# Nanobody mutations against an Anaerobacillus sigma-70 region 4 protein

The target is an RNA polymerase sigma-70 region 4 domain-containing protein from Anaerobacillus, possibly represented here by a single domain.

Target sequence: MIKTSISSEDSILFLEMTGWLESPNYKQKLYRRLPYVKILKDFKSDERKKFISIYNDMKYLLLDKEIDILDRLYGVNNEKCSSLREIGEWLGVGPGRVRQIRNKAETKMCREIKRRIVKAEELE

Starting nanobody, numbered sequentially along the chain: EVQLLESGGGLVQPGGSLRLSCAASGRPLFRYRIGWFRQAPGKGREFVATIGPAGFGTYYGDSVKGRFTISRDNSKNTAYLQMNSLRAEDTAVYYCAAKHLLNTNYDPRGGYDYWGQGTQVTVSS

The predicted pose of the binder on its target:
């Protein structure tokens, strides 16, 4: 079977898991992050597999530093998801700076995904 | 436009259970946050539960938390409300509502644009 471009349904899963459907603000309320954290840590879940697939397709939008941080946060090529604090210690910066870089990187990906969703609906 | 049709209402004894369904047509449900609301006679519409387009972002009204569970099956274009431990005060018309995922009203409890006709739930001994 020939795979088409990024699935609209999987793209919407990504937006929801990053909390982008309920608030654009990166200093986000508890509920924005809970499903995100739980699903990413369940390395066998289908939802994680779809999330990581979308992330890999969106990596081209990101700087190398952003990819390094998100790979560790999402547990890509690793057996665990690192915390903001652990990444900050490893990079020699505070966890707040790591959070800012994550937020900027997620903005880039989510903005492109929203653009594609709007475009797809125009073609229907 | 998305159209919503509720079903599964009926008469049930206190302590009983019901499962409501909300079938969508016209548009894929996965593009919408889905909410359940209810309206008892002589009262305003009350928020019951909400679920995000991919099945996360769930919130419940205080009066139903722990007893009701919202879910969705996007492959069947349908959302559900499982109602357990029903009480007389749960008697109401229950409405399914939808809000497009790109709607700028970020309050998960409000801003719903599309509504079903409602289904009656009556909890009575």
């Amino acid at each position: 079977m020939i795979k088409t471009s990024i699935s609209s349904e999987d793209s919407i899963l990504f937006l929801e898991m990053t909390g982008w459907l309920e608030s654009p603000n990166y200093k986000q309320k508890l509920y924005r992050r809970l499903p995100y954290v739980k699903i990413l840590k369940d390395f066998k879940s289908d939802e994680r597999k779809k999330f990581i697939s979308i992330y890999n397709d969106m990596k081209y939008l990101l700087l190398d530093k952003e990819i390094d941080i998100l790979d560790r946060l999402y547990g890509v090529n690793n057996e665990k998801c690192s915390s903001l604090r652990e990444i900050g210690e490893w990079l020699g910066v505070g966890p707040g700076r790591v959070r800012q870089i994550r937020n900027k990187a997620e903005t880039k990906m989510c903005r492109e995904i929203k653009r594609r969703i709007v475009k797809a609906e125009e073609l229907e | 436009e998305v159209q919503l049709l509720e079903s599964g209402g009926g008469l049930v004894q206190p302590g009983g259970s019901l499962r409501l369904s909300c079938a969508a047509s016209g548009r894929p449900l996965f593009r919408y946050r889905i909410g359940w609301f209810r309206q008892a006679p002589g009262k305003g519409r009350e928020f019951v539960a909400t679920i995000g387009p991919a099945g996360f972002g769930t919130y419940y009204g205080d009066s139903v938390k722990g007893r009701f569970t919202i879910s969705r099956d996007n492959s069947k274009n349908t959302a559900y409300l499982q109602m357990n431990s029903l009480r007389a005060e749960d008697t109401a018309v229950y409405y399914c509502a939808a809000k497009h995922l790109l709607n700028t009203n970020y309050d998960p409890r409000g801003g719903y644009d599309y509504w079903g006709q409602g289904t009656q739930v009556t909890v009575s001994s």

All structures and binding outcomes below are computed predictions, not experimental measurements.

## Round 1: F56→K + Y59→F

F56→K + Y59→F is predicted to bind more poorly than the reference, the best design so far, which here is the starting nanobody. In CDR2, F56 packs against target L13, E16, M17 and I39. Lysine keeps the backbone hydrogen bond to E16 but trades that packing for contact with target Y36 and a salt bridge to E47. Without its hydroxyl, binder residue 59 loses a hydrogen bond to target E22, along with packing on E22 and target Y31. Either mutation could be responsible.

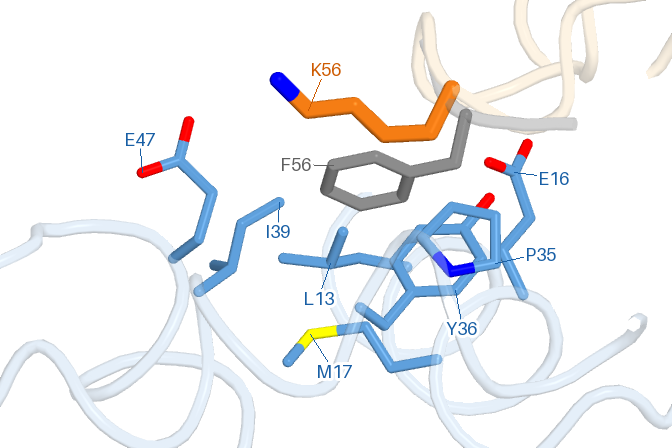
F56→K beside target L13, E16, M17, I39 and E47, with the old side chain gray, the new one orange and target residues blue. Throughout, dashed lines are the polar contacts of just the one model drawn; only those that persist from model to model count as bonds in the text.

## Round 2: R31→N

Carrying R31→N, the nanobody is expected to be a much weaker binder than the reference. In CDR1, R31 packs against target E121 and forms salt bridges with E121 and E124 at the target's C-terminus. Asparagine only grazes target I12 and E121, and binder F30 loses contact with target S8. The new side chain is probably too short to engage the glutamates.

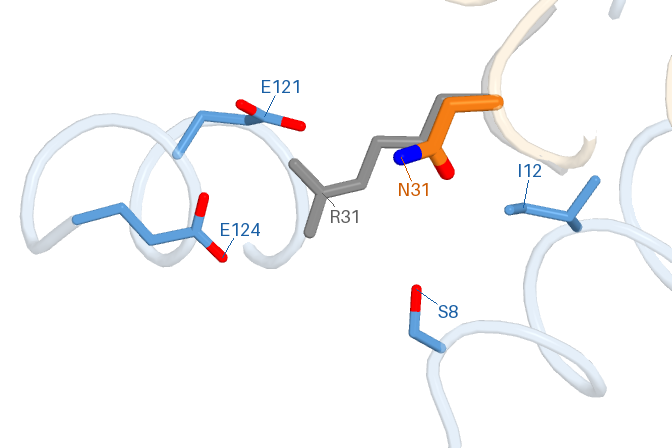
R31→N with target I12, E121 and E124.

## Round 3: G55→V

For G55→V, the prediction is a large regression from the reference. G55 in CDR2 makes only marginal contact with target E16, yet with valine the complex cannot be modelled reliably. Glycine may permit a loop shape that a branched side chain resists, although no contacts are available to confirm this.

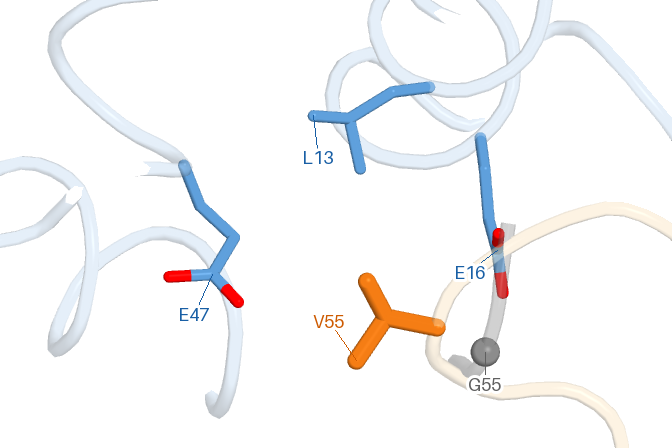
G55→V near target L13, E16 and E47.

## Round 4: F56→G

If F56→G is introduced, predicted binding is severely impaired. No dependable binding geometry emerges. Glycine removes the ring that covers target L13, M17 and I39 and makes the loop more flexible, which suggests that this hydrophobic patch helps anchor CDR2.

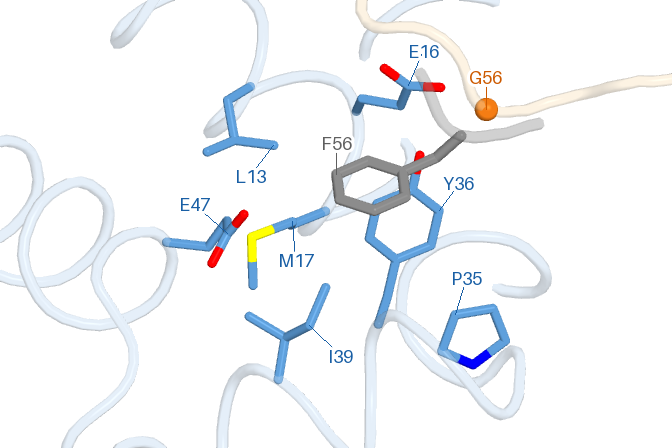
F56→G with target L13, E16, M17 and I39.

## Round 5: A54→K

Modelling A54→K suggests far poorer binding. A54 in CDR2 lies against target L13 and E16, with a backbone hydrogen bond to E16. Lysine retains these contacts, extends to target E9 and I12, and forms a salt bridge with E9, while binder F30 loses target S8. The contacts do not explain so large a decline, though a long, charged side chain may be costly to fit this close to the helix.

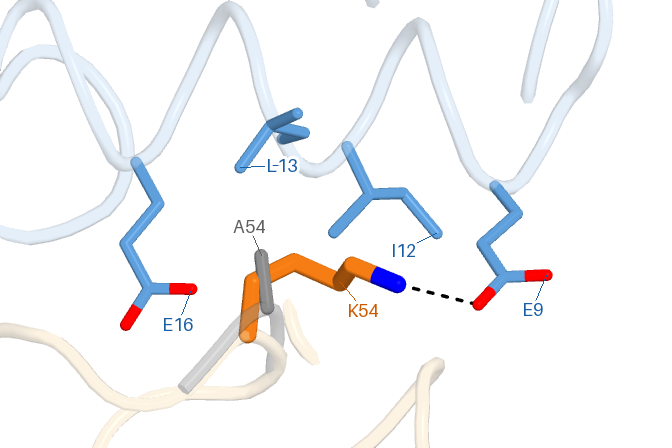
A54→K with target E9, I12, L13 and E16.

## Round 6: R31→Q

With R31→Q, the nanobody is predicted to be a weaker binder than the reference. Glutamine just brushes target E121 and replaces neither salt bridge, and binder L101 loses its packing on target L21. The penalty is smaller than for asparagine, but the extra length still appears insufficient to hold target E121 and E124.

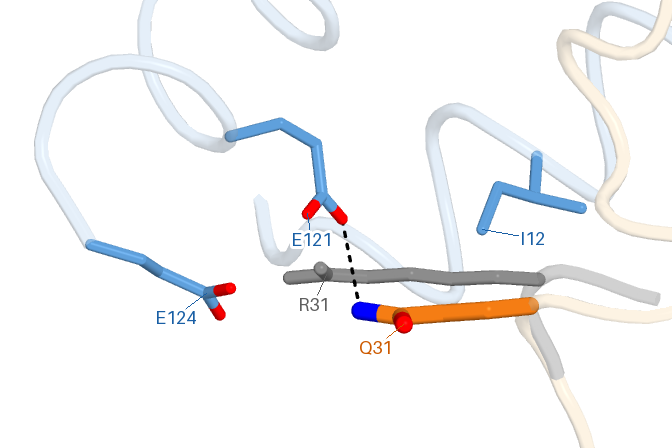
R31→Q with target I12, E121 and E124.

## Round 7: R33→N

The computed result for R33→N is a step down from the reference. R33 in CDR1 forms a salt bridge with target E22, whereas asparagine makes no persistent contact. Binder Y59 also loses its hydrogen bond to E22, A54 stops packing on target E16, and F56 exchanges target M17 for Y36 and E47. The salt bridge may therefore help position CDR2 as well.

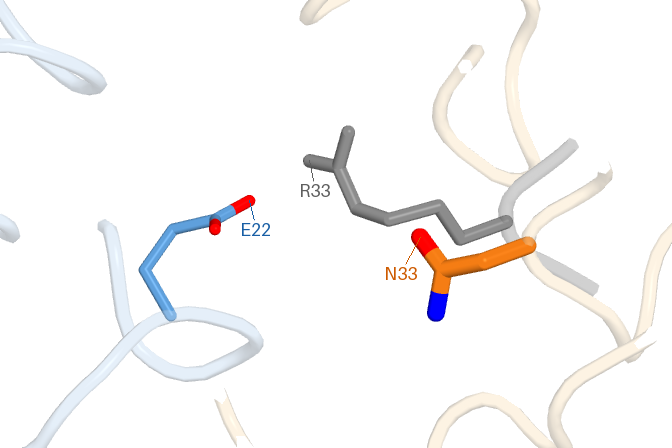
R33→N with target E22.

## Round 8: F56→Y

If F56→Y is introduced, predicted binding is essentially unchanged, and the reference stays. Tyrosine preserves packing on target L13, E16 and I39 and the backbone hydrogen bond to E16. It loses target M17 and gains a hydrogen bond to E47. The ring seems to do most of the work, with no net benefit from the hydroxyl.

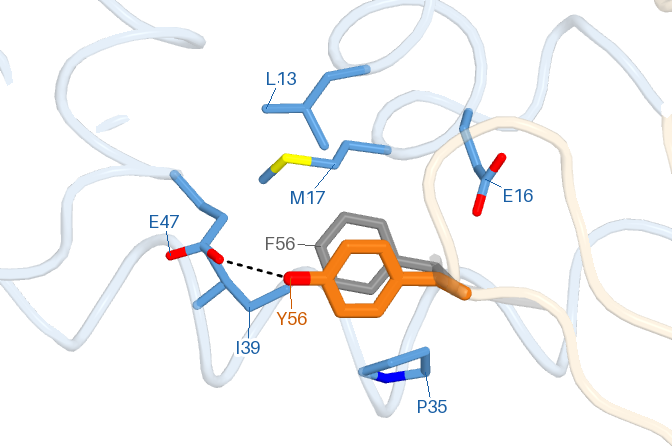
F56→Y with target L13, E16, M17, I39 and E47.

## Round 9: G57→T

Modelling G57→T suggests better binding. G57 in CDR2 only skims target E16 and E22. Threonine hydrogen-bonds to E16 through both its backbone and its side chain, and binder F56 gains packing on target E47. A short side chain with a hydroxyl plausibly suits the nearby carboxylate and may also steady the loop. This design becomes the reference, carrying T57 forward.

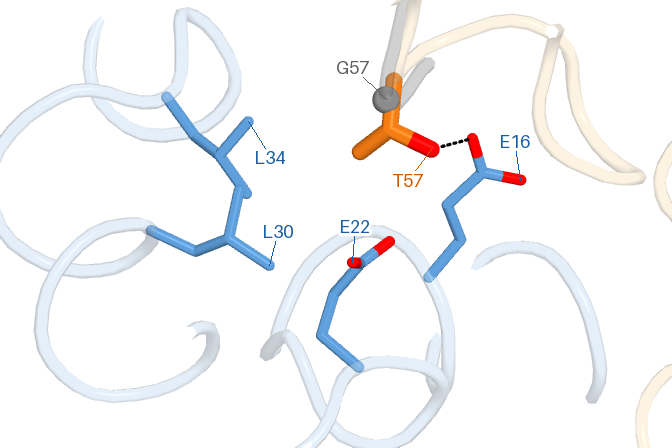
G57→T with target E16, E22, L30 and L34.

## Round 10: R31→H

Carrying R31→H, the nanobody is expected to bind more weakly than the new reference. Histidine hydrogen-bonds to target E121 but loses arginine's packing and salt bridges, and binder L102 picks up contact with target V118. Like asparagine and glutamine, histidine leaves target E124 unengaged, which may account for the shared decline.

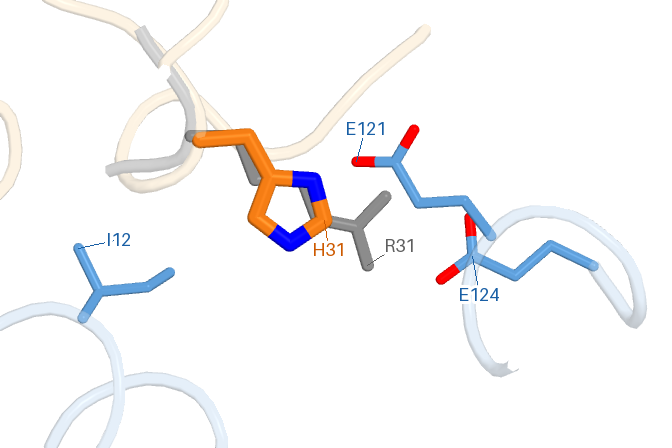
R31→H with target I12, E121 and E124.

## Round 11: G55→Y

For G55→Y, the prediction is a regression from the reference. Tyrosine forms a hydrogen bond to target E47, where glycine had only slight contact with E16, so the contacts alone do not explain the loss. Together with the valine result, it suggests that the loop benefits from glycine's conformational freedom.

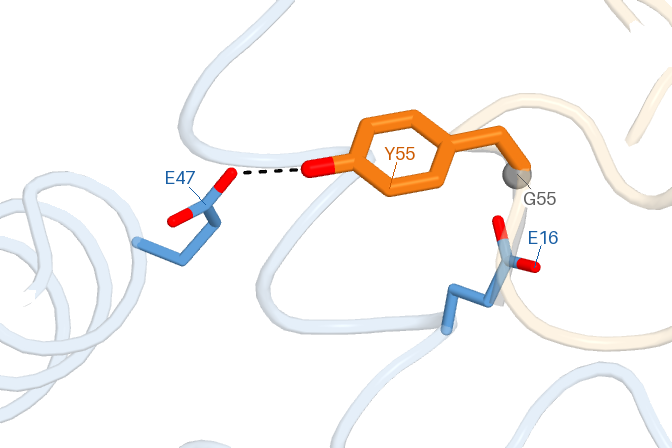
G55→Y with target E16 and E47.

## Round 12: F30→H

Introducing F30→H leaves predicted binding about the same, and it is not adopted. F30 in CDR1 rests on target S8, E9 and I12, while histidine packs only on E9. Binder L102 meanwhile gains target I117 and V118. Either those gains compensate, or the full phenylalanine contact is dispensable.

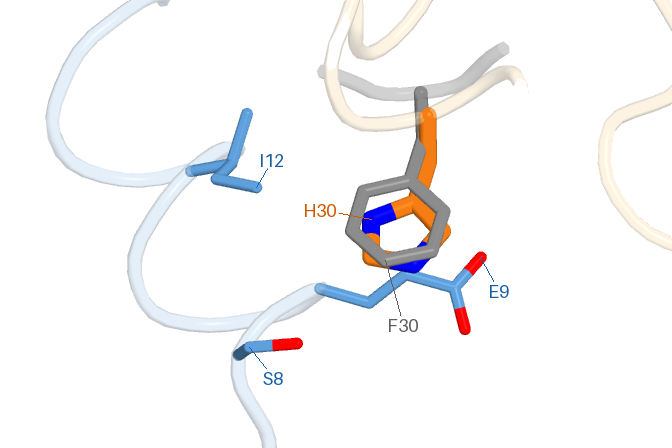
F30→H with target S8, E9 and I12.

## Round 13: P53→V + R109→F

Modelling P53→V + R109→F suggests much poorer binding. Valine keeps the packing of CDR2 residue P53 on target I12 and L21 and adds a backbone hydrogen bond to E16, and binder L102 gains target V118. Residue 109 in CDR3 has no lasting target contact as either arginine or phenylalanine. The contacts leave the decline unexplained; either mutation might disturb the shape of its loop.

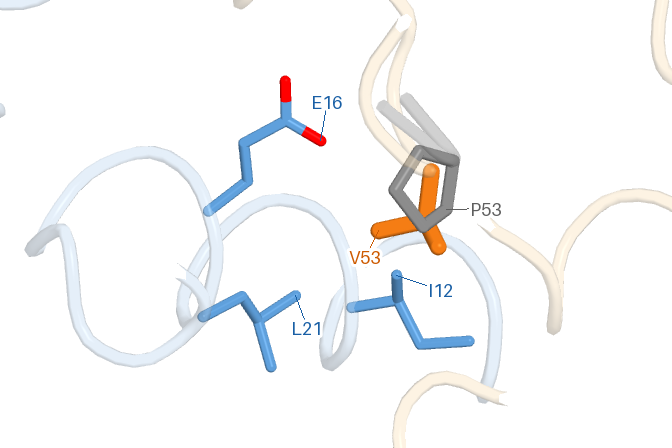
P53→V with target I12, E16 and L21.

## Round 14: L101→I

With L101→I, the nanobody is predicted to bind about as well as the reference, which is retained. In CDR3, isoleucine keeps leucine's packing on target I12 and L21 and adds I117. Binder L102 gains target I117 and V118, and packing on target E16 passes from binder A54 to P53. This hydrophobic site apparently accepts either isomer.

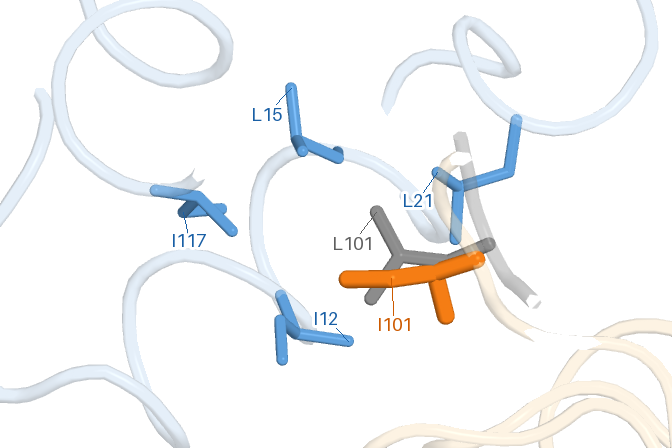
L101→I with target I12, L15, L21 and I117.

## Round 15: F30→S + G52→S

The computed result for F30→S + G52→S is a setback relative to the reference. S30 gives up the ring's packing and scarcely reaches target E9 and I12. In CDR2, S52 turns a marginal contact with target E16 into a hydrogen bond, but binder T57 loses its own hydrogen bonds to E16, and P53 loses target I12. S52 may compete with T57, although the effects of the two mutations cannot be separated.

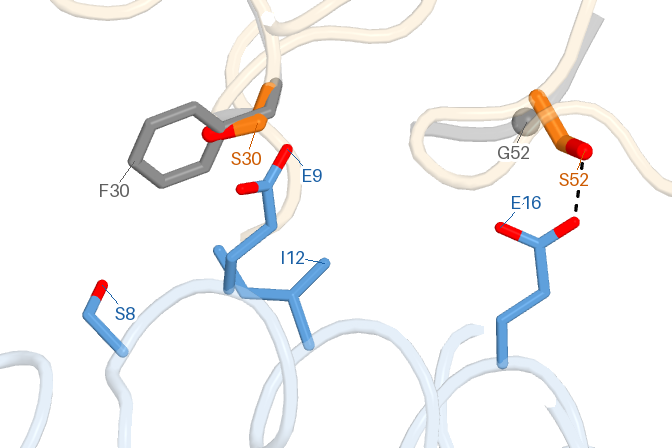
F30→S + G52→S with target S8, E9, I12 and E16.

## Round 16: F30→K + T57→Y

If F30→K + T57→Y is introduced, predicted binding falls sharply. K30 makes only glancing contact with target E9 and I12, despite a charge that could complement E9. Y57 keeps the backbone hydrogen bond to target E16 but replaces threonine's side-chain hydrogen bond with packing. Both losses could contribute, and neither is tested alone.

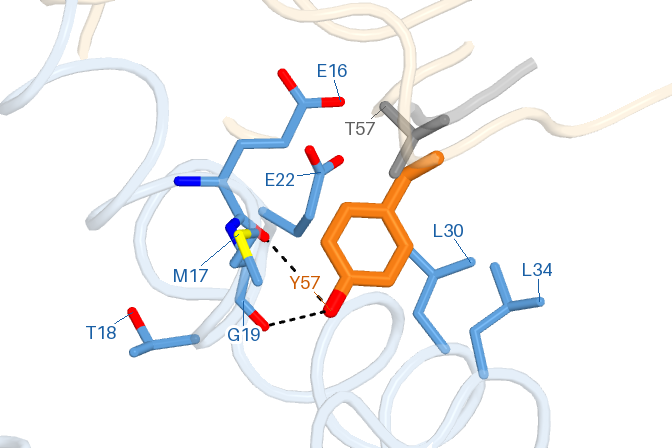
T57→Y with target E16, M17, E22, L30 and L34.

## Round 17: L102→F

Modelling L102→F suggests better binding. In the reference, L102 in CDR3 packs only against target K114. Phenylalanine keeps that contact and also reaches target L15, L21, I117 and V118. The larger ring appears to fill a hydrophobic site between helices that leucine occupies incompletely. The design with T57 and F102 becomes the reference.

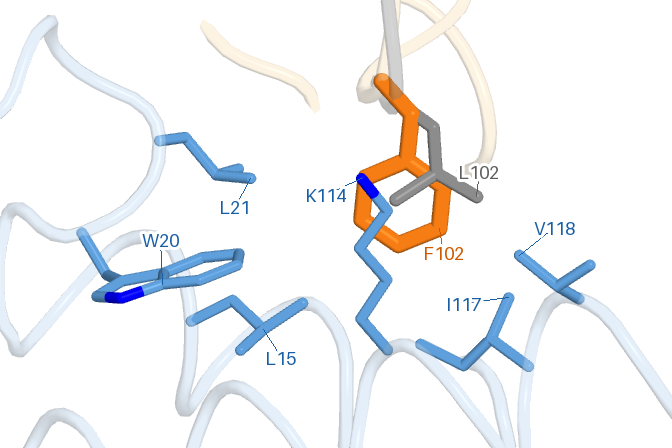
L102→F with target L15, W20, L21, K114, I117 and V118.

## Round 18: R31→Y + F56→L

Carrying R31→Y + F56→L, the nanobody is predicted to be a stronger binder than the reference, and both mutations are kept. Binder Y31 gives up arginine's salt bridges but packs on target I12, E121 and E124 and hydrogen-bonds to E124. L56 preserves packing on target L13, E16, M17 and I39 and the backbone hydrogen bond to E16, losing only E47.

Elsewhere, binder R27 gains packing and a salt bridge with target E121, T57 gains target P35, and F30 loses target S8. Neither mutation can be credited alone. In this combination, however, position 31 evidently needs no positive charge and position 56 no aromatic ring.

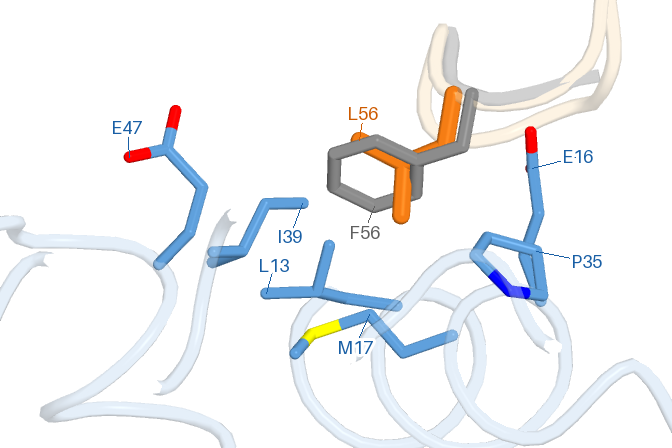
F56→L with target L13, E16, M17, I39 and E47.

## The best design

The best design carries R31→Y + F56→L + G57→T + L102→F. It is predicted to bind far better than the starting nanobody, and its interface is modelled with confidence.

Final sequence: EVQLLESGGGLVQPGGSLRLSCAASGRPLFYYRIGWFRQAPGKGREFVATIGPAGLTTYYGDSVKGRFTISRDNSKNTAYLQMNSLRAEDTAVYYCAAKHLFNTNYDPRGGYDYWGQGTQVTVSS

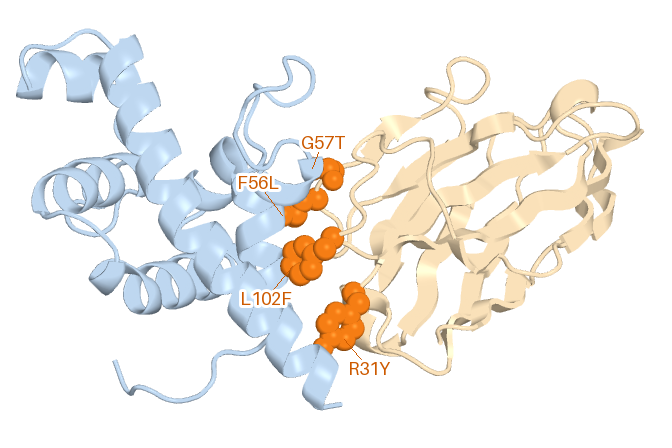
The whole final complex, with the target pale blue, the binder pale orange and side chains that differ from the start as orange spheres.

## What the target wants from a binder

The predictions favor hydrophobic coverage of the target's helices. Binder position 102 does better with phenylalanine, which spans target L15, L21, K114, I117 and V118. Position 101 accepts leucine or isoleucine against target I12 and L21, which binder P53 also covers. Position 56 needs a substantial, largely nonpolar side chain over target L13 and I39: phenylalanine and tyrosine serve, as does leucine in the design with binder Y31. Position 30 tolerates phenylalanine or histidine beside target E9.

They also favor well-placed partners for the target's glutamates. Target E16 takes hydrogen bonds from the binder backbone at 54, 56 and 57 and from the T57 side chain. Target E22 pairs with binder R33 and Y59. Position 31 appears to need a side chain long enough to engage both target E121 and E124, either arginine or, alongside L56, tyrosine. Binder R27 and H100 add contacts to E121.

The predictions argue against valine or tyrosine in place of binder G55, lysine at 54, glycine at 56, asparagine at 33, and asparagine, glutamine or histidine at 31. Changes at 52, 53, 59 and 109, serine or lysine at 30, lysine at 56 and tyrosine at 57 appear only in unfavorable pairs, so their individual costs remain uncertain. A new salt bridge or hydrogen bond is not sufficient in itself: the favored designs add contacts while preserving the hydrophobic packing and, probably, the shape of CDR2.